# A minibinder against a C-type lectin domain-containing protein

The target was a C-type lectin domain-containing protein from Percomorphaceae.

Target sequence: MASSLYFVVLLCLTGGLWTGANAQGKDQSVNPDEDGDCCVSCPPGWTQFENNCYIFYFSAKDWADAEVACIAVGGNLAPVHNKEQLTFIEEMIKRSTGSEVPSWLGGHDAVKEGVWLWSDGSKFDYKFWSAGEPSNGGGAENCMVNAFSGKANDLNCQNKKSYVCGKSLY

Starting binder sequence: VPYPYTPAELRMQALFNSGQPPTPEQREFVREYLELQEQQEEYNRRKGYSRDARREDEEWERKFERLFERFFGAPPPPPQ

The two are predicted to dock like this:
């Protein structure tokens, strides 16, 4: 705890990570993005995978409340753009809980049935639906839940679920 | 503006986002929690959308708090 706090503070003393554009030392050399992430990685409690930060919240919320909660901490319900991101999210949840806990992700088609969007506005460019999903022809199952094994289901957005927040490092 | 988490939600986060693997007790809690969620999914599938979900939210919260309390005790009250 104290060591992690000092490590974070030291990483940000130069207005960049250890060696960002400010060139204060070799161990603070250039990070991938100098615009807003000079000295910092993900916030405390978040886990970095590639250029993104993720956090799992076990406490259950409906989809809308989960999105609001993610926004309040600087993110959105997590989008998924490739298999590697999904694998990381699944492993993060299993490491935390010891189980495959279905969790809200940022996908929804609440505005127009069959038109899936990420709540963070990024392109919906990766599909990982379970067989027969999204199969609900009714307007009642409009939110994406992680189904594990590389798949997602759609579910009634009023269900209280654990959730994953995500944000970009850039 | 921080999201106003309940004391149980804060305790849950501390227990399951500690950086440590879950204890056997925590894993048993997870199994029972998932059973509770399956019951809620069945209920919501049958009832459909409801504009006034306050009663159902209160019932879920009560069930969750009883389950949480059985495994981990009552959470501390929120600070003034």
């Amino acid at each position: 705890m104290a060591s992690s706090l000092y490590f974070v503070v030291l990483l940000c003393l130069t207005g960049g990570l250890w060696t960002g554009a400010n060139a204060q030392g070799k161990d603070q050399s250039v990070n991938p993005d100098e615009d807003g992430d000079c000295c910092v990685s993900c916030p405390p409690g978040w886990t970095q995978f590639e250029n993104n930060c993720y956090i799992f919240y076990f406490s259950a919320k409906d989809w809308a409340d989960a999105e609001v909660a993610c926004i309040a901490v600087g993110g959105n319900l997590a989008p998924v753009h490739n298999k590697e991101q999904l694998t990381f999210i699944e492993e993060m949840i299993k490491r935390s809980t010891g189980s495959e806990v279905p969790s809200w992700l940022g996908g929804h088609d609440a505005v127009k049935e069959g038109v899936w969007l990420w709540s963070d506005g990024s392109k919906f460019d990766y599909k990982f639906w379970s067989a027969g999903e999204p199969s609900n022809g009714g307007g009642a199952e409009n939110c994406m839940v992680n189904a594990f094994s590389g798949k997602a289901n759609d579910l009634n957005c009023q269900n209280k679920k654990s959730y994953v927040c995500g944000k970009s490092l850039y | 503006v921080p999201y106003p988490y309940t004391p149980a939600e804060l305790r849950m986060q501390a227990l399951f986002n500690s950086g440590q693997p879950p204890t056997p007790e925590q894993r048993e809690f997870v199994r029972e929690y998932l059973e509770l969620q399956e019951q809620q999914e069945e209920y919501n599938r049958r009832k459909g959308y409801s504009r006034d979900a306050r009663r159902e939210d209160e019932e879920w919260e009560r069930k969750f708090e009883r389950l949480f309390e059985r495994f981990f005790g009552a959470p501390p009250p929120p600070p003034q």

All structures and binding outcomes described here were computed rather than measured.

## 1. Val1→Leu/Glu9→Asp

Val1→Leu/Glu9→Asp improved predicted binding over the starting design. In the binder's first helix, Glu9 had rested against target Ser59 and formed a salt bridge with target Lys61. Asp9 kept the bridge and hydrogen-bonded to the serine, suggesting that the shorter acid was well placed for both partners. Leu1, at the N-terminus, made no lasting contact, although nearby Pro4 settled against target Val68 and Ala69. Neither swap was tested alone, and both were carried forward in the current lead.

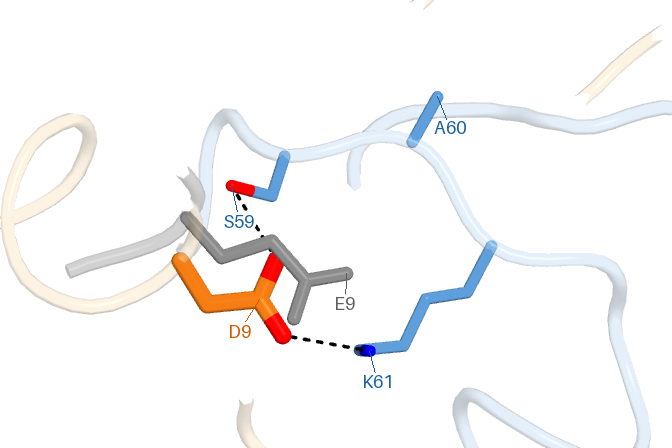
Glu9→Asp with target Ser59, Ala60 and Lys61, showing the old side chain in gray, the new one in orange and target residues in blue. These views use one predicted model apiece and draw its polar contacts as dashes; only those that persist from model to model count as bonds in the text.

## 2. Tyr5→Gln/Val30→Thr/Ala53→Pro

The calculation disfavored Tyr5→Gln/Val30→Thr/Ala53→Pro. Tyr5, in the binder's N-terminal loop, had lain against target Tyr57, Ala69 and Val73, whereas glutamine found no stable partner, and the binder shifted. Thr30 in the second helix still met target Phe58, and Pro53 in the third lost only a glancing contact. Removing the aromatic ring was a plausible cause, though proline may also have strained its helix.

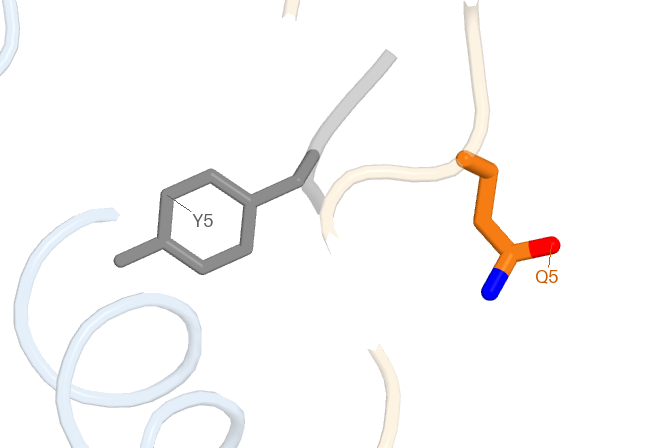
Tyr5→Gln, with the old binder laid onto the new pose and no target residue near enough to draw.

## 3. Tyr3→Trp/Gln13→Tyr

Predicted binding was essentially unchanged by Tyr3→Trp/Gln13→Tyr, and the current lead stood. Either ring at binder position 3 merely grazed target Val68 and Ala72. In the first helix, Tyr13 gave up glutamine's hydrogen bond to the backbone of target Phe56 but touched target Ile55 as well as Tyr57. The added nonpolar contact may have offset the lost bond.

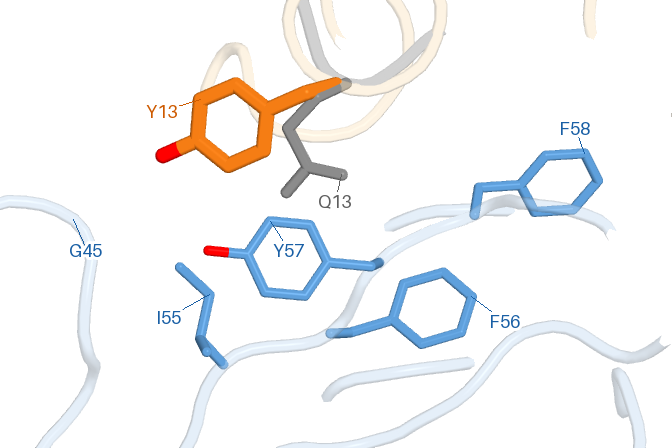
Gln13→Tyr beside target Ile55, Phe56 and Tyr57.

## 4. Gly48→Met/Tyr49→Glu

With Gly48→Met/Tyr49→Glu, the design was far less likely to bind, by the model. In the loop between the binder's second and third helices, Tyr49 had leaned on target Gln158. Glutamate lost that contact, while Met48 reached target Ala140. The loop may have needed the broad face of tyrosine, the backbone freedom of glycine, or both.

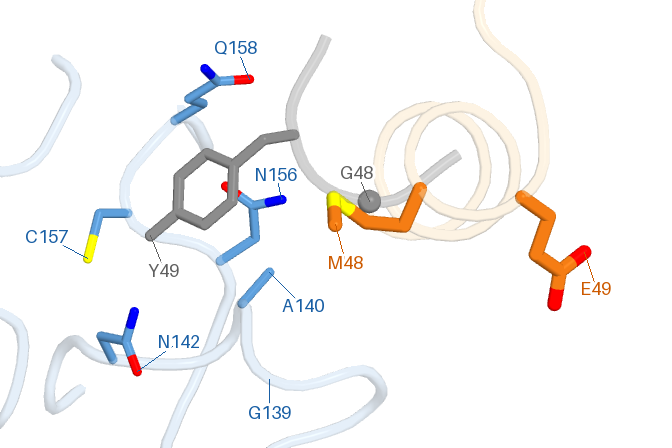
Gly48→Met/Tyr49→Glu near target Ala140, Asn156 and Gln158.

## 5. Phe16→Gly/Phe29→Arg

Phe16→Gly/Phe29→Arg sharply reduced predicted binding. Binder Phe16 in the first helix and Phe29 in the second had both pressed against target Phe58, with the former also meeting target Thr97. Gly16 only brushed target Arg95 and Ser96, Arg29 held no contact, and the binder moved. Together the swaps probably dismantled a hydrophobic cluster around the target's ring.

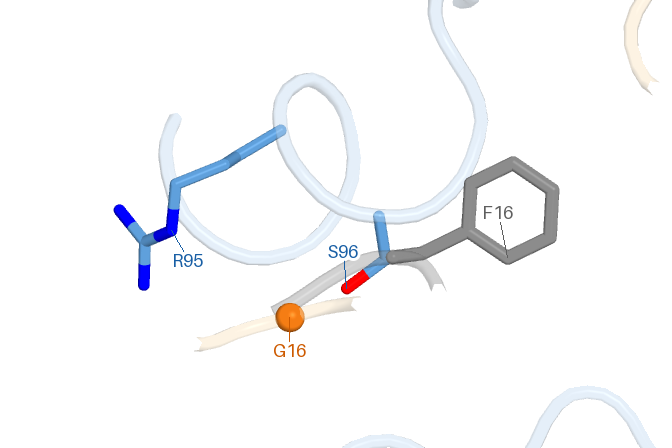
Phe16→Gly near target Arg95 and Ser96, with the old binder superimposed on the new pose.

## 6. Ala8→His/Phe16→Asn

Ala8→His/Phe16→Asn was disfavored by the calculation. In a shifted pose, His8 in the first helix hydrogen-bonded to the backbone of target Phe56 and Phe58. Asn16, however, lost the phenylalanine's contacts with target Phe58 and Thr97. The new polar bonds apparently could not replace the burial of a large ring, consistent with trial 5.

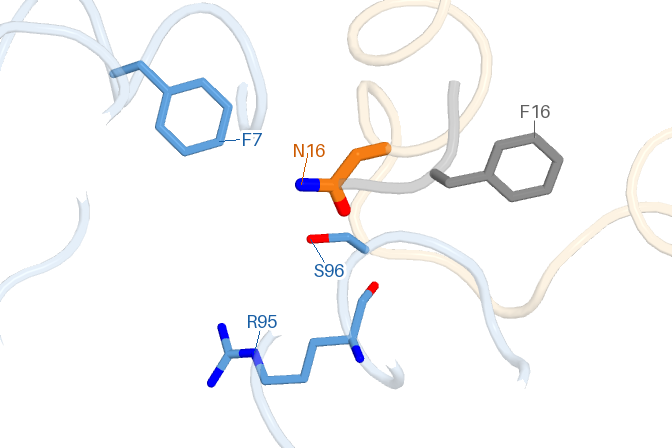
Phe16→Asn near target Phe7, Arg95 and Ser96, with the old binder laid onto the new pose.

## 7. Asp9→Glu/Ala14→Arg/Asn44→Arg

The calculation was indifferent to Asp9→Glu/Ala14→Arg/Asn44→Arg, and the swaps were not kept. Glu9 lost the bonds to target Ser59 and Lys61, and Arg14 stayed clear of the target. In the second helix, Arg44 exchanged asparagine's hydrogen bond to target Asn159 for one to the backbone of target Gln158. Binder Tyr33 and Gln37 also gained bonds to the target backbone. Either these gains compensated, or the bonds at position 9 mattered only modestly.

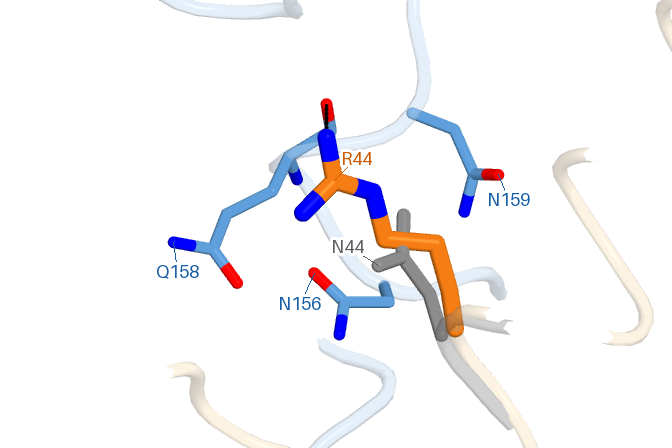
Asn44→Arg with target Asn156, Gln158 and Asn159.

## 8. Pro4→Gly/Gln37→Met/Gln40→Glu

Predicted binding fell steeply with Pro4→Gly/Gln37→Met/Gln40→Glu. Gly4 traded proline's contacts with target Val68 and Ala69 for a backbone hydrogen bond to target Lys61. In the second helix, Met37 still met target Lys161 and added Ala60, while Glu40 reproduced glutamine's contacts with target Asn159 and Lys160. A looser N-terminal loop may have contributed, but the contacts did not explain so large a loss.

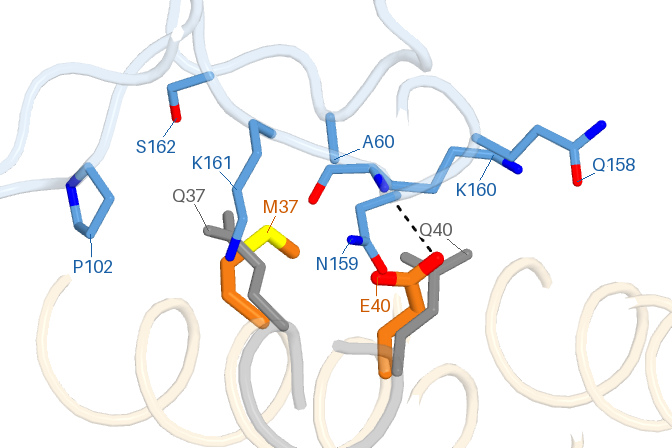
Gln37→Met/Gln40→Glu among target Ala60, Asn159, Lys160 and Lys161.

## 9. Asp9→Glu/Leu34→Val/Trp60→Phe

The calculation strongly disfavored Asp9→Glu/Leu34→Val/Trp60→Phe. Glu9 retained a hydrogen bond to target Ser59 but no salt bridge. Val34, in the second helix, scarcely reached target Val101, which leucine had covered. In the third helix, Phe60 lost tryptophan's faint contact with target Lys160. Since Glu9 had been tolerated in trial 7, the two smaller hydrophobic side chains were the likelier causes.

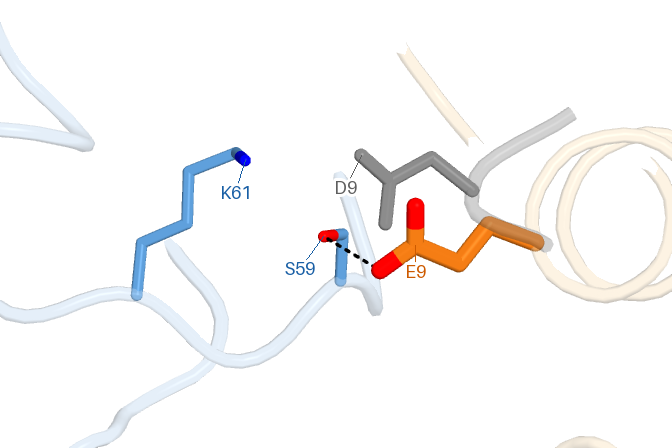
Asp9→Glu beside target Ser59 and Lys61.

## 10. Tyr33→Gln/Leu34→Lys

Tyr33→Gln/Leu34→Lys left predicted binding about the same, so the current lead remained. In the second helix, Gln33 stayed against target Phe58 and bonded to its backbone instead of that of target Ala60. Lys34 preserved the contact with target Val101 while hydrogen-bonding to target Ser99 and the Glu100 backbone. Lysine's long aliphatic stem could apparently stand in for leucine, offering the reach that valine had lacked.

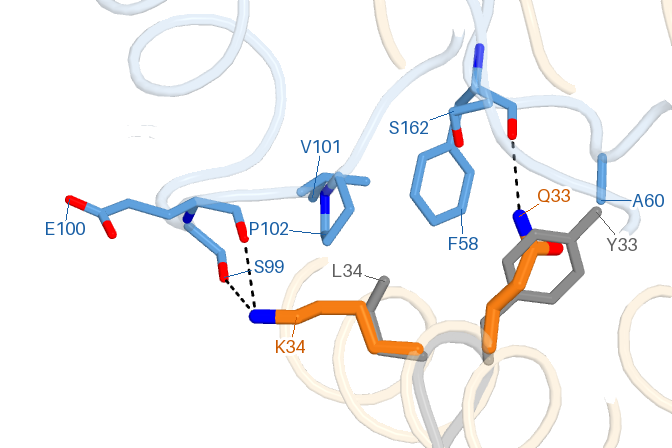
Tyr33→Gln/Leu34→Lys with target Phe58, Ala60, Ser99, Glu100 and Val101.

## 11. Gln40→Glu/Phe64→Arg

With Gln40→Glu/Phe64→Arg, the design became more likely to bind, by the model, and both swaps entered the current lead. Glu40 lost glutamine's hydrogen bond to the backbone of target Lys160 and only skimmed that residue. In the third helix, Arg64 lay against target Ala60, whereas phenylalanine had met Lys160. Elsewhere, binder Pro22 and Val30 gained contacts with target Ser96 and Thr97, respectively.

The local contacts did not account for the gain, although an acid may have suited the nearby target lysines. The result also suggested that Glu40 alone had not caused the loss in trial 8.

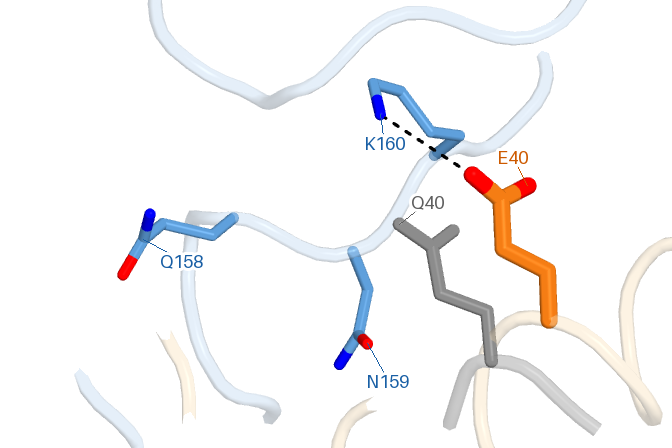
Gln40→Glu near target Gln158, Asn159 and Lys160.

## 12. Asp9→Lys/Glu41→Val

Asp9→Lys/Glu41→Val greatly reduced predicted binding. Lys9 lost the bonds to target Ser59 and Lys61 and put a positive charge where an acid had been. In the second helix, Val41 still touched target Asn159 but could neither hydrogen-bond to it nor pair with target Lys161. Losing charge complementarity at both sites was the probable cause, though their shares could not be separated.

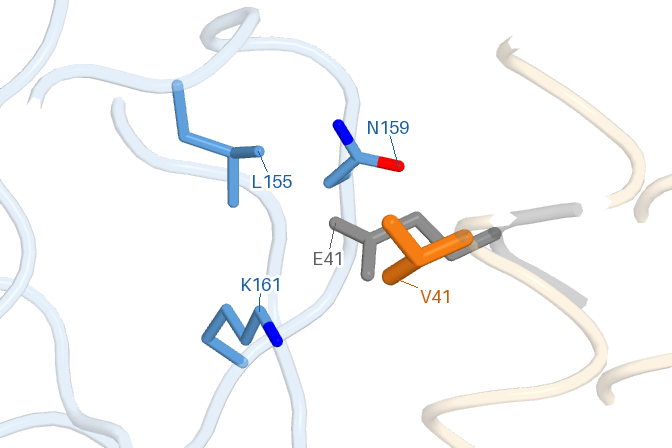
Glu41→Val beside target Leu155, Asn159 and Lys161.

## 13. Ala8→Leu/Gln13→Tyr/Ala74→Pro

The calculation favored Ala8→Leu/Gln13→Tyr/Ala74→Pro, and all three swaps joined the current lead. Binder position 8 and position 74, in the C-terminal tail, had no persistent target contact before or after. Tyr13 rested on target Tyr57 as glutamine had, and binder Tyr3 gained a contact with target Asp65.

These small changes left the gain largely unexplained. Unlike in trial 3, Gln13 had no hydrogen bond to surrender, which may have made tyrosine a better exchange. Leucine and proline may also have acted through the binder's own structure.

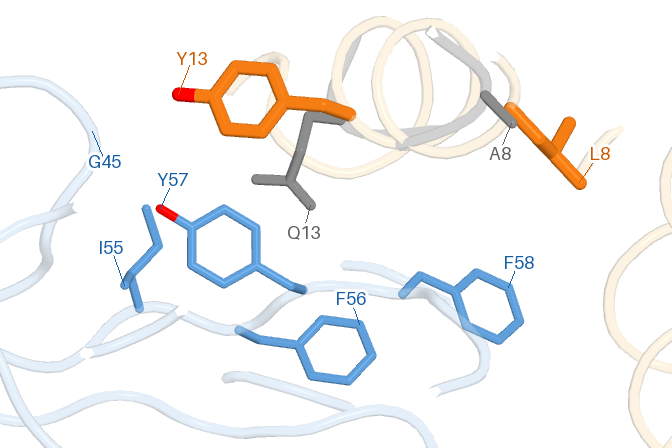
Ala8→Leu/Gln13→Tyr with target Ile55, Phe56, Tyr57 and Phe58.

## 14. Phe16→Trp/Asp57→Pro

Phe16→Trp/Asp57→Pro made the design less likely to bind, by the model. Trp16 preserved the contacts with target Phe58 and Thr97 and the backbone hydrogen bond to target Ser96. In the binder's third helix, Pro57 abolished a salt bridge with target Lys160. That loss, together with proline's tendency to disrupt helices, seemed a likelier explanation than the larger ring.

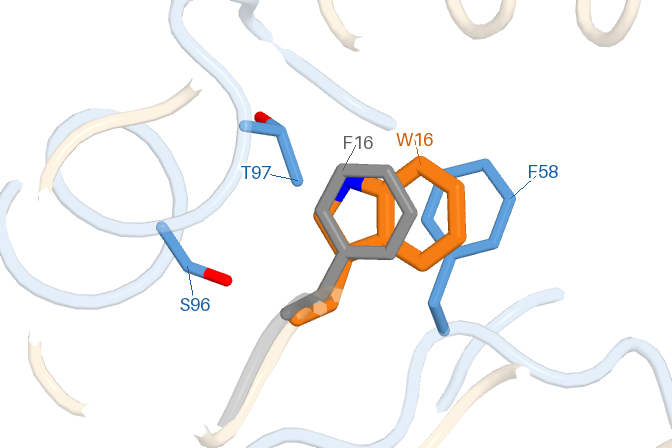
Phe16→Trp with target Phe58, Ser96 and Thr97.

## 15. Pro21→Gly/Val30→Phe/Arg64→Phe

Predicted binding was much reduced by Pro21→Gly/Val30→Phe/Arg64→Phe. Gly21, in the loop after the first helix, lost a marginal contact with target Arg95. Phe30 added target Val101 to valine's partners, Phe58 and Thr97, and Phe64 touched target Lys160 as well as Ala60. However, the binder shifted, and its Tyr3 parted from target Asp65 and Val68. Extra bulk at position 30 may have displaced it, though a more flexible loop or the removal of Arg64 could also have been responsible.

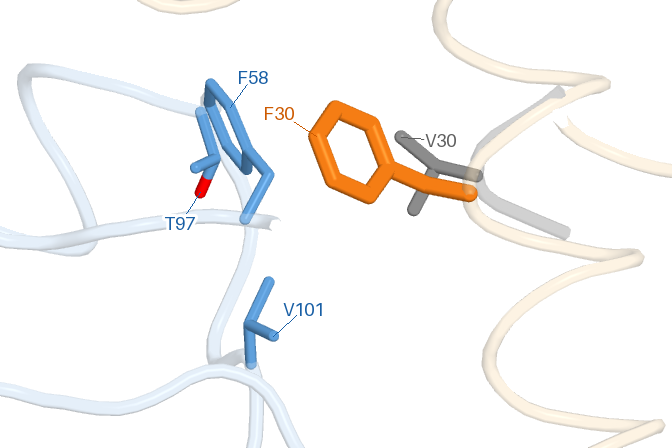
Val30→Phe among target Phe58, Thr97 and Val101, with the old binder superimposed on the new pose.

## 16. Leu10→Val/Tyr33→Phe

Leu10→Val/Tyr33→Phe made no appreciable difference to predicted binding and was not adopted. Phe33 lost tyrosine's hydrogen bond to the target Ser59 backbone but lay along target Phe58, Ser59 and Ala60, suggesting that the hydroxyl was dispensable. In the first helix, Val10 met the target's hydrophobic N-terminal stretch, including Tyr6, Val9 and Leu13, where leucine had made no lasting contact. This extra surface brought no net predicted benefit.

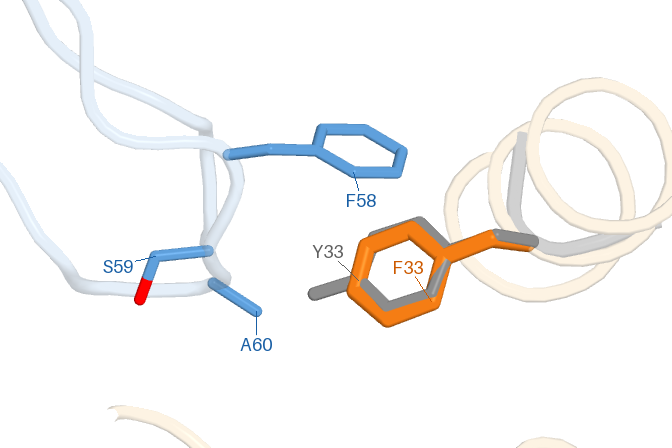
Tyr33→Phe beside target Phe58, Ser59 and Ala60, with the old binder laid onto the new pose.

## The final design and what the predictions favored

The best design came from trial 13 and was far more likely to bind than the starting one, by the model. It carried Val1→Leu/Ala8→Leu/Glu9→Asp/Gln13→Tyr/Gln40→Glu/Phe64→Arg/Ala74→Pro.

Final binder sequence: LPYPYTPLDLRMYALFNSGQPPTPEQREFVREYLELQEQEEEYNRRKGYSRDARREDEEWERKRERLFERFFGPPPPPPQ

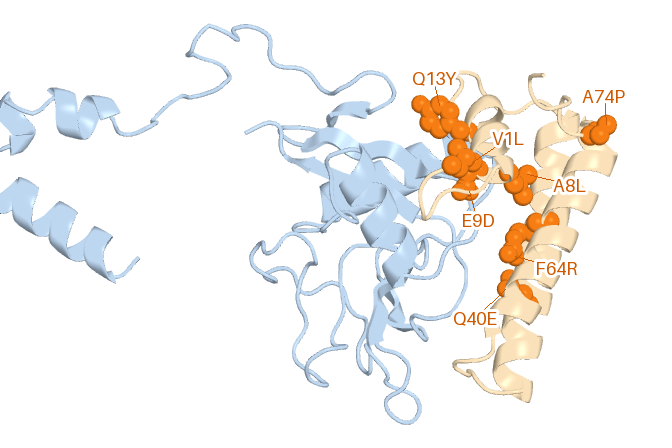
The whole final complex, with the target in pale blue, the binder in pale orange and side chains that differ from the start as orange spheres.

Because every trial combined swaps, preferences at single positions remained inferences. The predictions favored a hydrophobic center over target Phe58 and Thr97, with an aromatic ring at binder position 16, a compact valine at 30, and Met12 alongside. Binder position 33 accepted tyrosine, phenylalanine or glutamine, while 34 appeared to need enough length to reach target Val101.

Around this center, the predictions favored acids facing the target's lysines: binder Asp9 with Lys61, Glu41 with Lys161, and Asp57 with Lys160. Binder Glu40 and Arg64 were favored as a pair. Rings covered the edges, with binder Pro4 and Tyr5 on the target helix around Ala69, Tyr13 on target Tyr57, and Tyr49 on the target loop around Gln158.

The calculation disfavored designs that stripped the rings from binder positions 4, 5, 16 or 49, replaced the salt-bridging acids with neutral or basic residues, enlarged position 30, or put proline in the third helix.